The binder covers a mostly helical surface of its target, where nonpolar side chains lie beside a cluster of acidic ones. The target is a cAMP-binding domain from Nitrosomonadales, of the kind found in CRP or in regulatory subunits of cAMP-dependent protein kinases, and the binder is a nanobody (VHH). All structures and binding effects here are model predictions, so experiments could tell a different story.

Target sequence: MLPSHSPKQNRILAALPLEDYGRLFPYLELTSMPLGQTIYEPDSSITHVYFPTTSTVVPLYGVENGSSVQLSIIGNEGLTGISSLLGGDSTPSGVVVQCAGSGYRVKVNTLKKEFDSGGKLQHLVLRFTQALMTQTAQNAVCNRHHNIEQQLCRFLLMSQDRLSSDEMQMTHEQIAIMLGVRRESVTQAALKLQMIGAIQYSRGHITVVDREELENTVCECYTVVNNEYDRLLWNEPASDPAGNPAKPETSEELWPVT

Starting nanobody: QVQLVETGGGLVQAGGSLRLSCAASGSTFNTAAMGWFRQAPGKEREFVATISSRSGITYYADSVKGRFTISRDNGKNMVYLQMHSLKPEDTAIYYCAALSRNRSTGRLSIDYWGQGTQVTVSS

Folding the sequences together gives this model.
Amino acid sequence: MLPSHSPKQNRILAALPLEDYGRLFPYLELTSMPLGQTIYEPDSSITHVYFPTTSTVVPLYGVENGSSVQLSIIGNEGLTGISSLLGGDSTPSGVVVQCAGSGYRVKVNTLKKEFDSGGKLQHLVLRFTQALMTQTAQNAVCNRHHNIEQQLCRFLLMSQDRLSSDEMQMTHEQIAIMLGVRRESVTQAALKLQMIGAIQYSRGHITVVDREELENTVCECYTVVNNEYDRLLWNEPASDPAGNPAKPETSEELWPVT
Amino acid sequence: QVQLVETGGGLVQAGGSLRLSCAASGSTFNTAAMGWFRQAPGKEREFVATISSRSGITYYADSVKGRFTISRDNGKNMVYLQMHSLKPEDTAIYYCAALSRNRSTGRLSIDYWGQGTQVTVSS
Repeated sequence: MLPSHSPKQNRILAALPLEDYGRLFPYLELTSMPLGQTIYEPDSSITHVYFPTTSTVVPLYGVENGSSVQLSIIGNEGLTGISSLLGGDSTPSGVVVQCAGSGYRVKVNTLKKEFDSGGKLQHLVLRFTQALMTQTAQNAVCNRHHNIEQQLCRFLLMSQDRLSSDEMQMTHEQIAIMLGVRRESVTQAALKLQMIGAIQYSRGHITVVDREELENTVCECYTVVNNEYDRLLWNEPASDPAGNPAKPETSEELWPVT
Repeated sequence: QVQLVETGGGLVQAGGSLRLSCAASGSTFNTAAMGWFRQAPGKEREFVATISSRSGITYYADSVKGRFTISRDNGKNMVYLQMHSLKPEDTAIYYCAALSRNRSTGRLSIDYWGQGTQVTVSS
């Protein structure tokens, strides 16, 4: 049985009203996003915006000695290339694929036309941008103040939230780059998480086997970021508490407009 | 504090079987994740097998998977490593270890180690 692909596996695209989605759908191109692929080079012009579905991507911030730092992760809850919508044609950071998978891309000019109309896409993208700023700031705090096991739990929970699978194709070296620590420290932390039964890892794969154990070990930073995404993007009033359940598939009810 | 004592090591022919036992004394055994580690002469200590406290979930190093089985008996405060199809490469001192969680910081530490038991596999 072959898996199906749909742009609605991306949560921003899924939250669009049917009419808005219908205007974009013909221009959305399914694309393979293999591990380590460069989505954007630093300072290069952005020609496409990407909506991950089963992949994750990370902004890559280089330093003079040729190394880089990764402070955020973007998956199916968001998009890349936001600077092209907000007024910049490029960005000093690159973006690379951290977890292999798929996504959809669209030419900037097509998406910018829809964004500039001031409708639901604009509201979703701007609220996602605010949540991403919170994620970036909170991850910087976590990296400064919390131990490696807590940071690894945060990374795994955030990754699991953005993927459709409990299994992640990541090496300890790649996680070390994301966390800004040595690979050996990630290996030691992963062994401890494996000992408590939270994860299993082998040969570039990490499987979350008991999410509750990760939640018992993680610092508050995961909850702060998760609550911000929920507050800005996913939290909506129930439409009728007396009789009608919320309609989670209709995107008009995520962002009520009077 | 947890104190750990390993028993059951010895000399065995290749292809043979051996069962290691780890007796725990002191507080908090039932809440501790437990593991077996080994160290061959001139090599670093390596992971062999672990068993979680809450769910009893087990994990094995690739080199022992399918040949070794970790188990625990919380009523007796015991952890076991059943070893089958032993190879000369399994020759090492085997250590029982306990992982603790600091309740105020959430930090995980493998703070408790036994003194070890020698396993020698002859060809």

Residues are numbered sequentially along each chain, without an antibody scheme. Each step mutates the nanobody in the working design, meaning the best version so far.

## Step 1: G35R/S109G

Gly35 in CDR1 grazes target Met195, and Ser109 in CDR3 grazes target Lys192. What happens with G35R/S109G?

The variant is predicted to bind far worse and is dropped. No reliable binding pose emerges. A long, charged arginine may crowd Met195, although the added flexibility of Gly109 could also contribute.

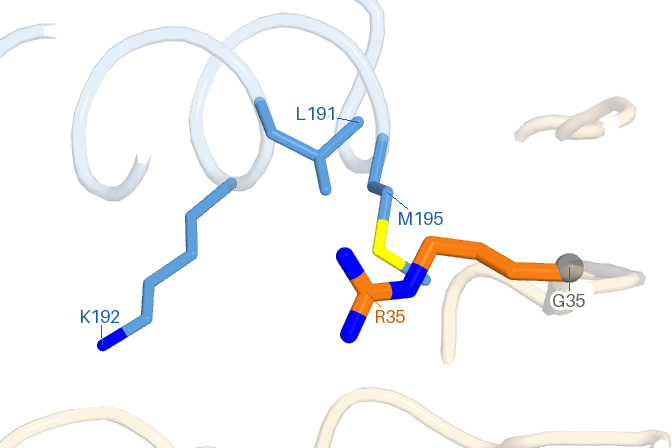
G35R laid onto the earlier pose, with the old residue gray, the new one orange, and target Leu191, Lys192 and Met195 blue. These views use one predicted model apiece and draw its polar contacts as dashes; the text counts only contacts that most of the models share.

## Step 2: L99Y

Leu99 in CDR3 rests against target Lys192, Met195 and Ile196. How does L99Y fare?

It underperforms in silico by a wide margin, so leucine stays. The complex has no dependable arrangement, plausibly because tyrosine's rigid ring and polar hydroxyl are too much for this largely nonpolar space.

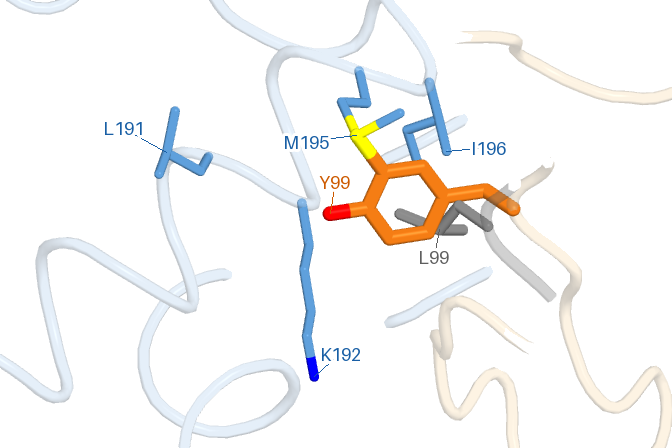
L99Y beside target Leu191, Lys192, Met195 and Ile196.

## Step 3: N102D

Asn102 in CDR3 makes no lasting contact with the target. What does the negative charge of N102D do?

Predicted binding is essentially unchanged, and the working design keeps asparagine. Asp102 finds no steady partner either, which probably explains why its charge matters so little.

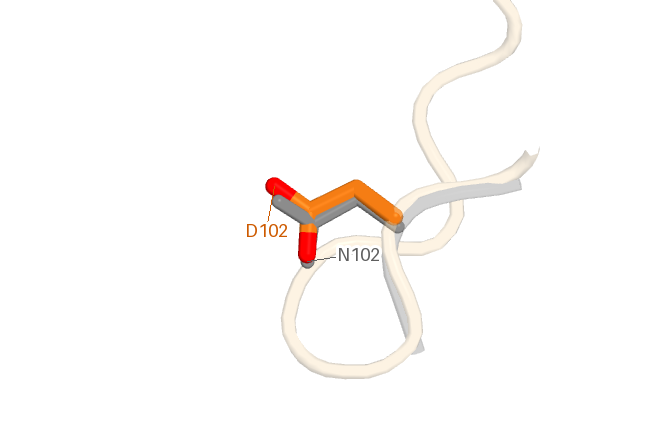
N102D, with no target residue near enough to show.

## Step 4: A33M/R107T

Ala33 in CDR1 sits against target Met195 and Ile196, while Arg107 in CDR3 just reaches target Asn147. What follows from A33M/R107T?

The result is a much poorer predicted binder, which cannot be placed reliably and is discarded. Methionine may overfill a space suited to alanine's methyl group, but its effect cannot be separated from that of Thr107.

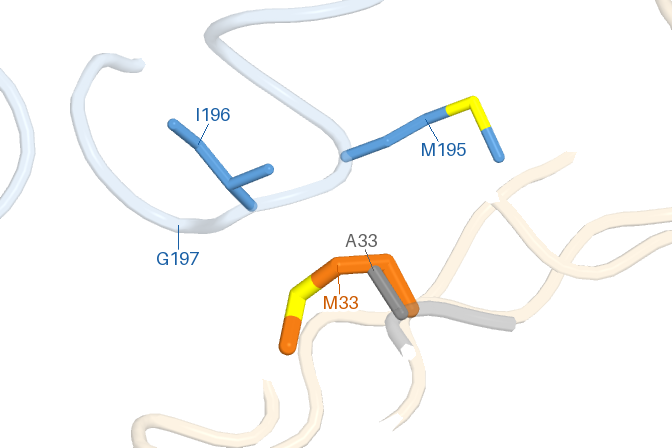
A33M beside target Met195, Ile196 and Gly197.

## Step 5: I57S/S109W

Ile57 in CDR2 leans on target Gly197, and the binder's Ser109 lightly touches target Lys192. How does I57S/S109W, shrinking one and enlarging the other, compare?

It is predicted to bind worse, and neither mutation is kept. Its pose is uncertain. Serine may give up useful packing, tryptophan may be too bulky near Lys192, or both.

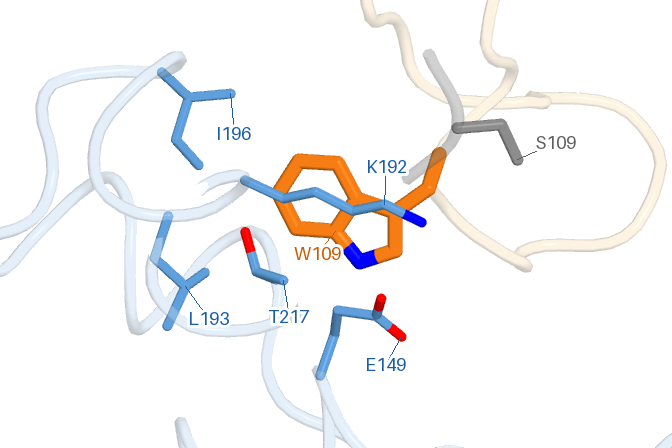
S109W beside target Glu149, Lys192, Leu193, Ile196 and Thr217.

## Step 6: T50V/R107K

Thr50 in CDR2 lies against target Met195, and the binder's Arg107 brushes target Asn147. T50V/R107K preserves shape at the first site and charge at the second; what is the effect?

The pair underperforms badly in silico and is set aside, with no trustworthy pose. Valine has a methyl where threonine has a hydroxyl, so lost hydrogen bonding is one possible cause, though neither mutation is tested alone.

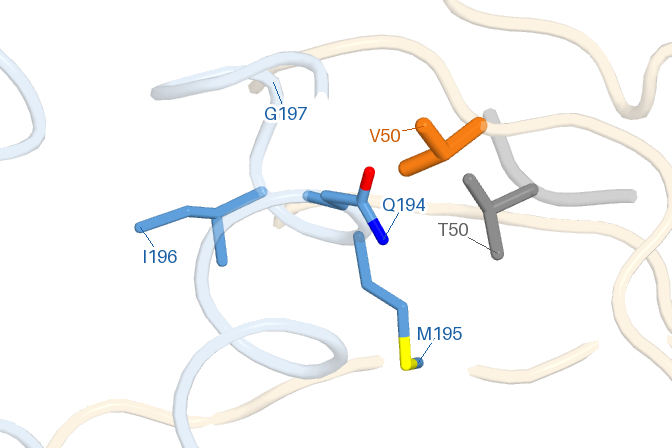
T50V beside target Gln194, Met195, Ile196 and Gly197.

## Step 7: G35K

The binder's Gly35 has only a glancing contact with target Met195. What does G35K do by itself?

It makes a far poorer predicted binder with no settled pose, so glycine remains. A single change here is thus enough to do the damage. Together with step 1, this suggests that long, charged side chains fit poorly next to Met195.

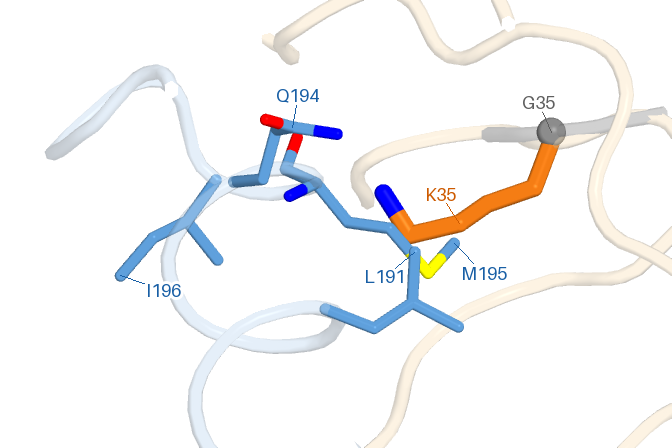
G35K laid onto the earlier pose, near target Leu191, Gln194, Met195 and Ile196.

## Step 8: S52G

Ser52 in CDR2 nestles against target Ile196. What comes of removing its side chain with S52G?

The variant underperforms in silico, and serine is retained. The binder's placement becomes unclear. Glycine presumably gives up the contact with Ile196 and may also loosen the loop.

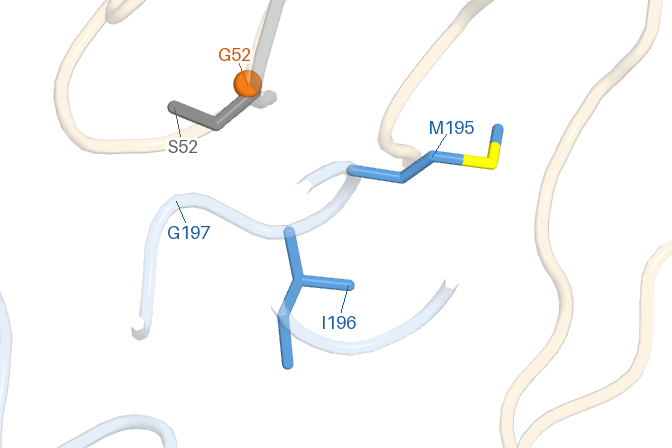
S52G beside target Met195, Ile196 and Gly197.

## Step 9: R107Y

The binder's Arg107 skims target Asn147. How does an aromatic ring do here, in R107Y?

The two versions perform about equally in silico, so the working design stands. Tyr107 settles against Asn147, while the binder's Arg54 loses its salt bridge to target Glu212. The gain and loss may offset each other.

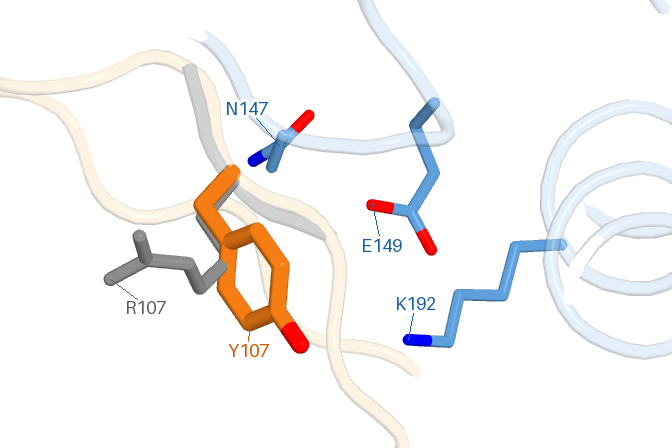
R107Y beside target Asn147, Glu149 and Lys192.

## Step 10: S52N/R107Y

In the working design, Ser52 contacts target Ile196 and Arg107 grazes target Asn147. What does S52N/R107Y bring?

It is a comparable predicted binder and is not adopted. Asn52 hydrogen-bonds to the backbone of target Ile196 and lies against both that residue and Gly197. Tyr107 meets target Asn147 and Gln150, and the binder's Arg101 gains a hydrogen bond to the backbone of target Asn216. These extra contacts bring no clear benefit, perhaps because new hydrogen bonds largely replace ones made with water.

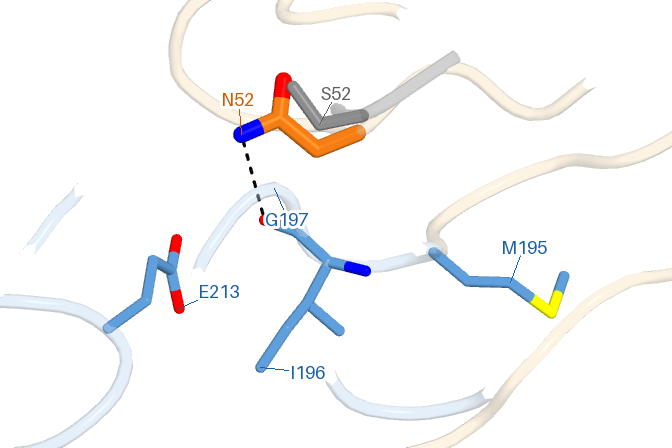
S52N beside target Met195, Ile196, Gly197 and Glu213.

## Step 11: G35D/R54E

The binder's Gly35 just reaches target Met195, and Arg54 in CDR2 forms salt bridges with target Asp210, Glu212 and Glu213. How does G35D/R54E turn out?

Binding is predicted to be much worse, and both mutations are rejected. No credible pose is found. Glu54 would probably be repelled by the acidic cluster, and Asp35 would put a charge beside nonpolar Met195. Either could account for the loss.

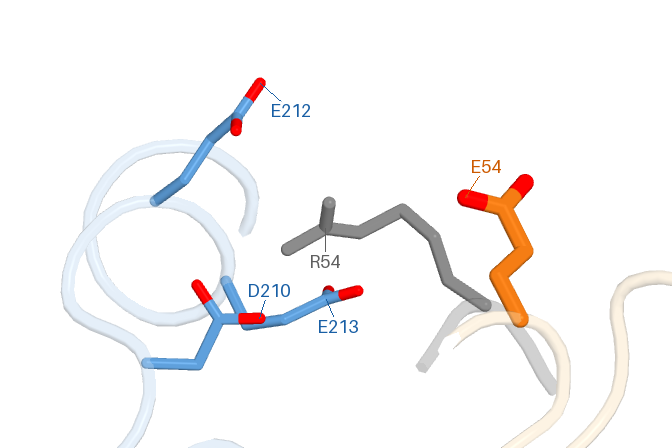
R54E laid onto the earlier pose, near target Asp210, Glu212 and Glu213.

## Step 12: I57T/L99V

The binder's Ile57 rests on target Gly197, and its Leu99 on target Lys192, Met195 and Ile196. What happens when I57T/L99V makes both smaller?

This variant outperforms the working design in silico and takes its place. Thr57 lightly touches target Gly197, Gln200 and Val209, while Val99 keeps Met195 and Ile196 but leaves Lys192. Elsewhere in the binder, Arg107 now lies against target Asn147, and Ala33 loses its packing with Met195.

A compact side chain at 99 may seat better, which would agree with tyrosine's result in step 2. Still, the gain belongs to the pair, since neither mutation is isolated.

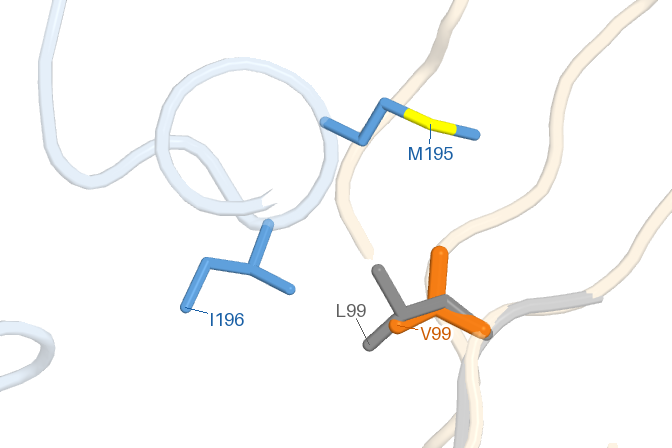
L99V with the old binder laid onto the new pose, beside target Met195 and Ile196.

## Step 13: N102K/L108K

In CDR3, Asn102 has no regular target partner. Leu108 in the same loop contacts target Glu149, Lys192, Ile196 and Thr217, and its backbone hydrogen-bonds to Lys192. What do the lysines of N102K/L108K do?

They yield a far poorer predicted binder, without a reliable pose, and are not carried forward. Lys108 is the likelier cause, since it replaces a nonpolar side chain with a positive one near Lys192. Position 102 tolerates aspartate, but that does not clear lysine there.

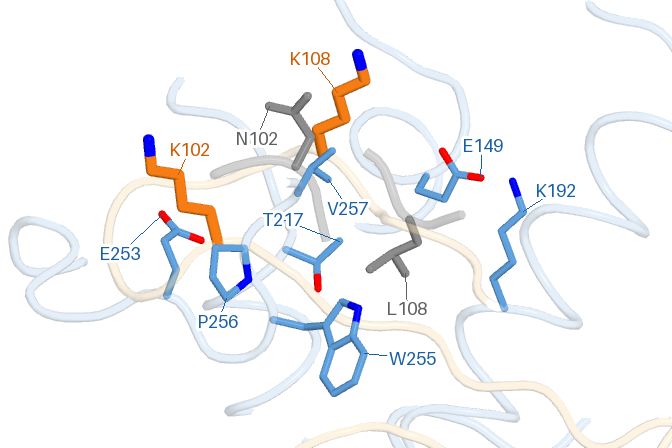
N102K/L108K laid onto the earlier pose, with target residues including Glu149, Lys192 and Thr217.

## Step 14: L108E

The binder's Leu108 sits among target Glu149, Lys192, Ile196 and Thr217. How does a negative charge fare, in L108E?

It is predicted to bind far worse, so leucine stays. The model cannot place this binder with confidence. Although glutamate could in principle pair with Lys192, the results with both charges suggest that this site needs hydrophobic packing.

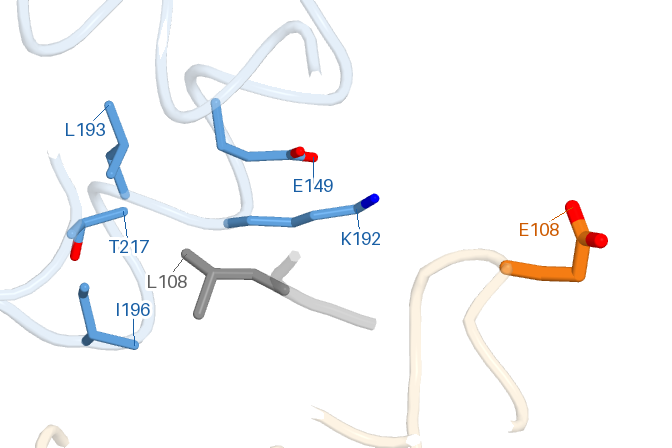
L108E laid onto the earlier pose, near target Glu149, Lys192, Leu193, Ile196 and Thr217.

## Step 15: R54K/Y59L

In CDR2, Arg54 pairs with target Asp210, Glu212 and Glu213 and lies along both glutamates, while Tyr59 rests on target Gln194. What is the effect of R54K/Y59L?

The variant underperforms in silico and is dropped. The pose shifts: Leu59 contacts target Gln194 and Gln200, but Lys54 has no lasting partner. The binder's Arg107 and Ile110 also lose their packing against target Asn147 and Met195, respectively. Lysine's single amino group may not span the acids as arginine's broad guanidinium does, though Leu59 could also drive the shift.

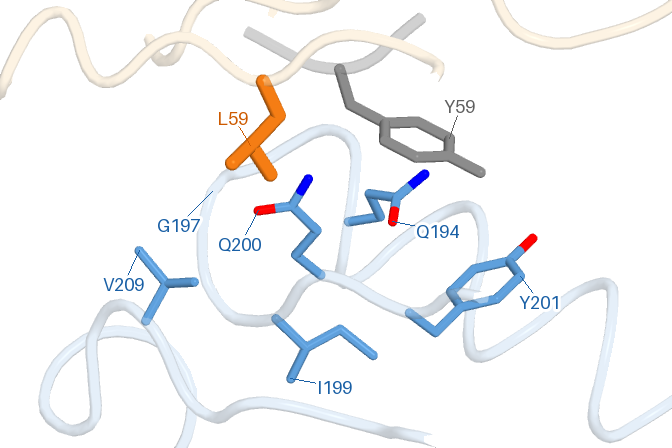
Y59L beside target residues including Gln194, Gly197 and Gln200.

## Step 16: I110L

Ile110 in CDR3 presses against target Met195. What does swapping it for its isomer, I110L, do?

The result is a better predicted binder and becomes the working design. Leu110 still contacts Met195, and the binder's Ala33 regains its packing there. Binder Arg101 now rests on target Asn216, while binder Arg107 loses its packing with target Asn147. Moving the side chain's branch point may let the binder fit more closely around Met195.

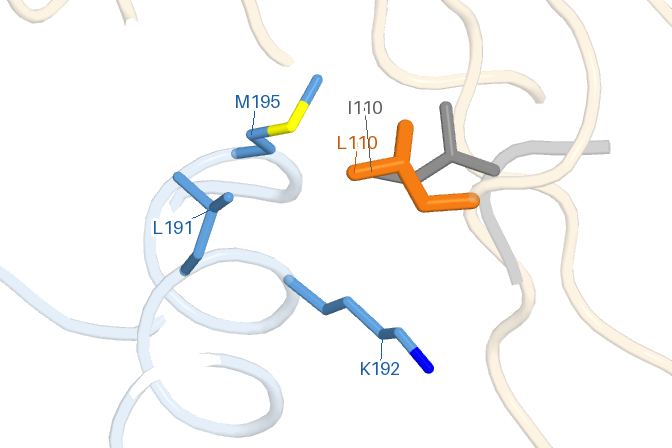
I110L beside target Leu191, Lys192 and Met195.

## Step 17: T31I

Thr31 in CDR1 has no persistent contact with the target. How does the more hydrophobic T31I compare?

It is predicted to bind better and is kept. Ile31 has no steady target contact either. The binder's Thr57 and Arg107 settle against target Gly197 and Asn147, respectively, and its Arg101 loses a hydrogen bond to the backbone of target Asn216. The effect may be indirect, as the contacts do not clearly explain it.

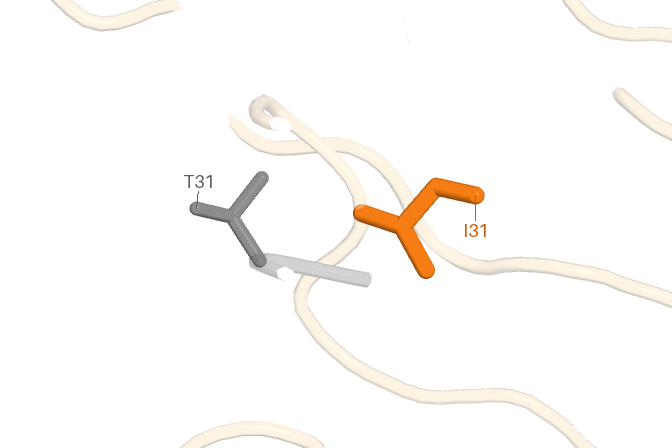
T31I, with no target residue close enough to appear.

## The resulting design

The best design overall carries T31I/I57T/L99V/I110L. It is predicted to bind far better than the starting nanobody, with moderate confidence in the modelled interface.

Final sequence: QVQLVETGGGLVQAGGSLRLSCAASGSTFNIAAMGWFRQAPGKEREFVATISSRSGTTYYADSVKGRFTISRDNGKNMVYLQMHSLKPEDTAIYYCAAVSRNRSTGRLSLDYWGQGTQVTVSS

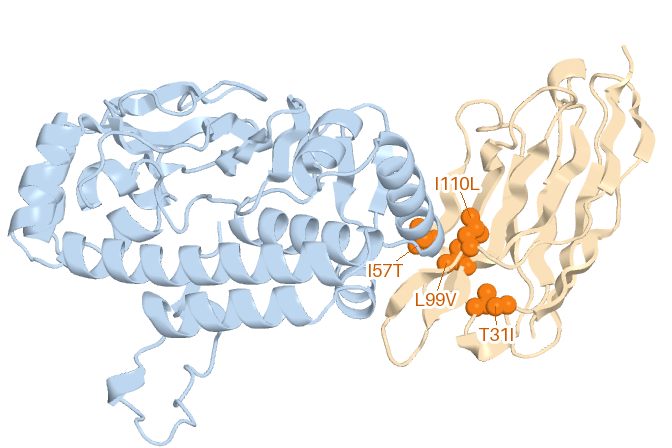
The whole final complex, with the target pale blue, the binder pale orange and the side chains that differ from the start as orange spheres.

The predictions favor a close, uncharged fit around target Met195 and Ile196. The binder supplies it with small residues (Ala32, Ala33, Gly35 and Ser52) and aliphatic ones (Val99, Leu108 and Leu110), while its Thr50 hydrogen-bonds to the backbone of Met195. Framework Phe37 and Phe47 cover target Leu191, and CDR2's Thr57 and Tyr59 cover target Gly197, Gln194 and Gln200.

At the acidic cluster, the favored design uses arginines: Arg54 pairs with target Asp210, Glu212 and Glu213, and Arg101 with Glu213. The binder has some latitude elsewhere, accepting aspartate at 102 and tyrosine at 107.

The clearest things to avoid in the binder, according to the predictions, are lysine at 35, glycine at 52, tyrosine at 99 and glutamate at 108. Paired mutations also caution, less firmly, against other charges at 35 or 108, extra bulk at 33 or 109, losing the hydroxyl at 50, and replacing Arg54.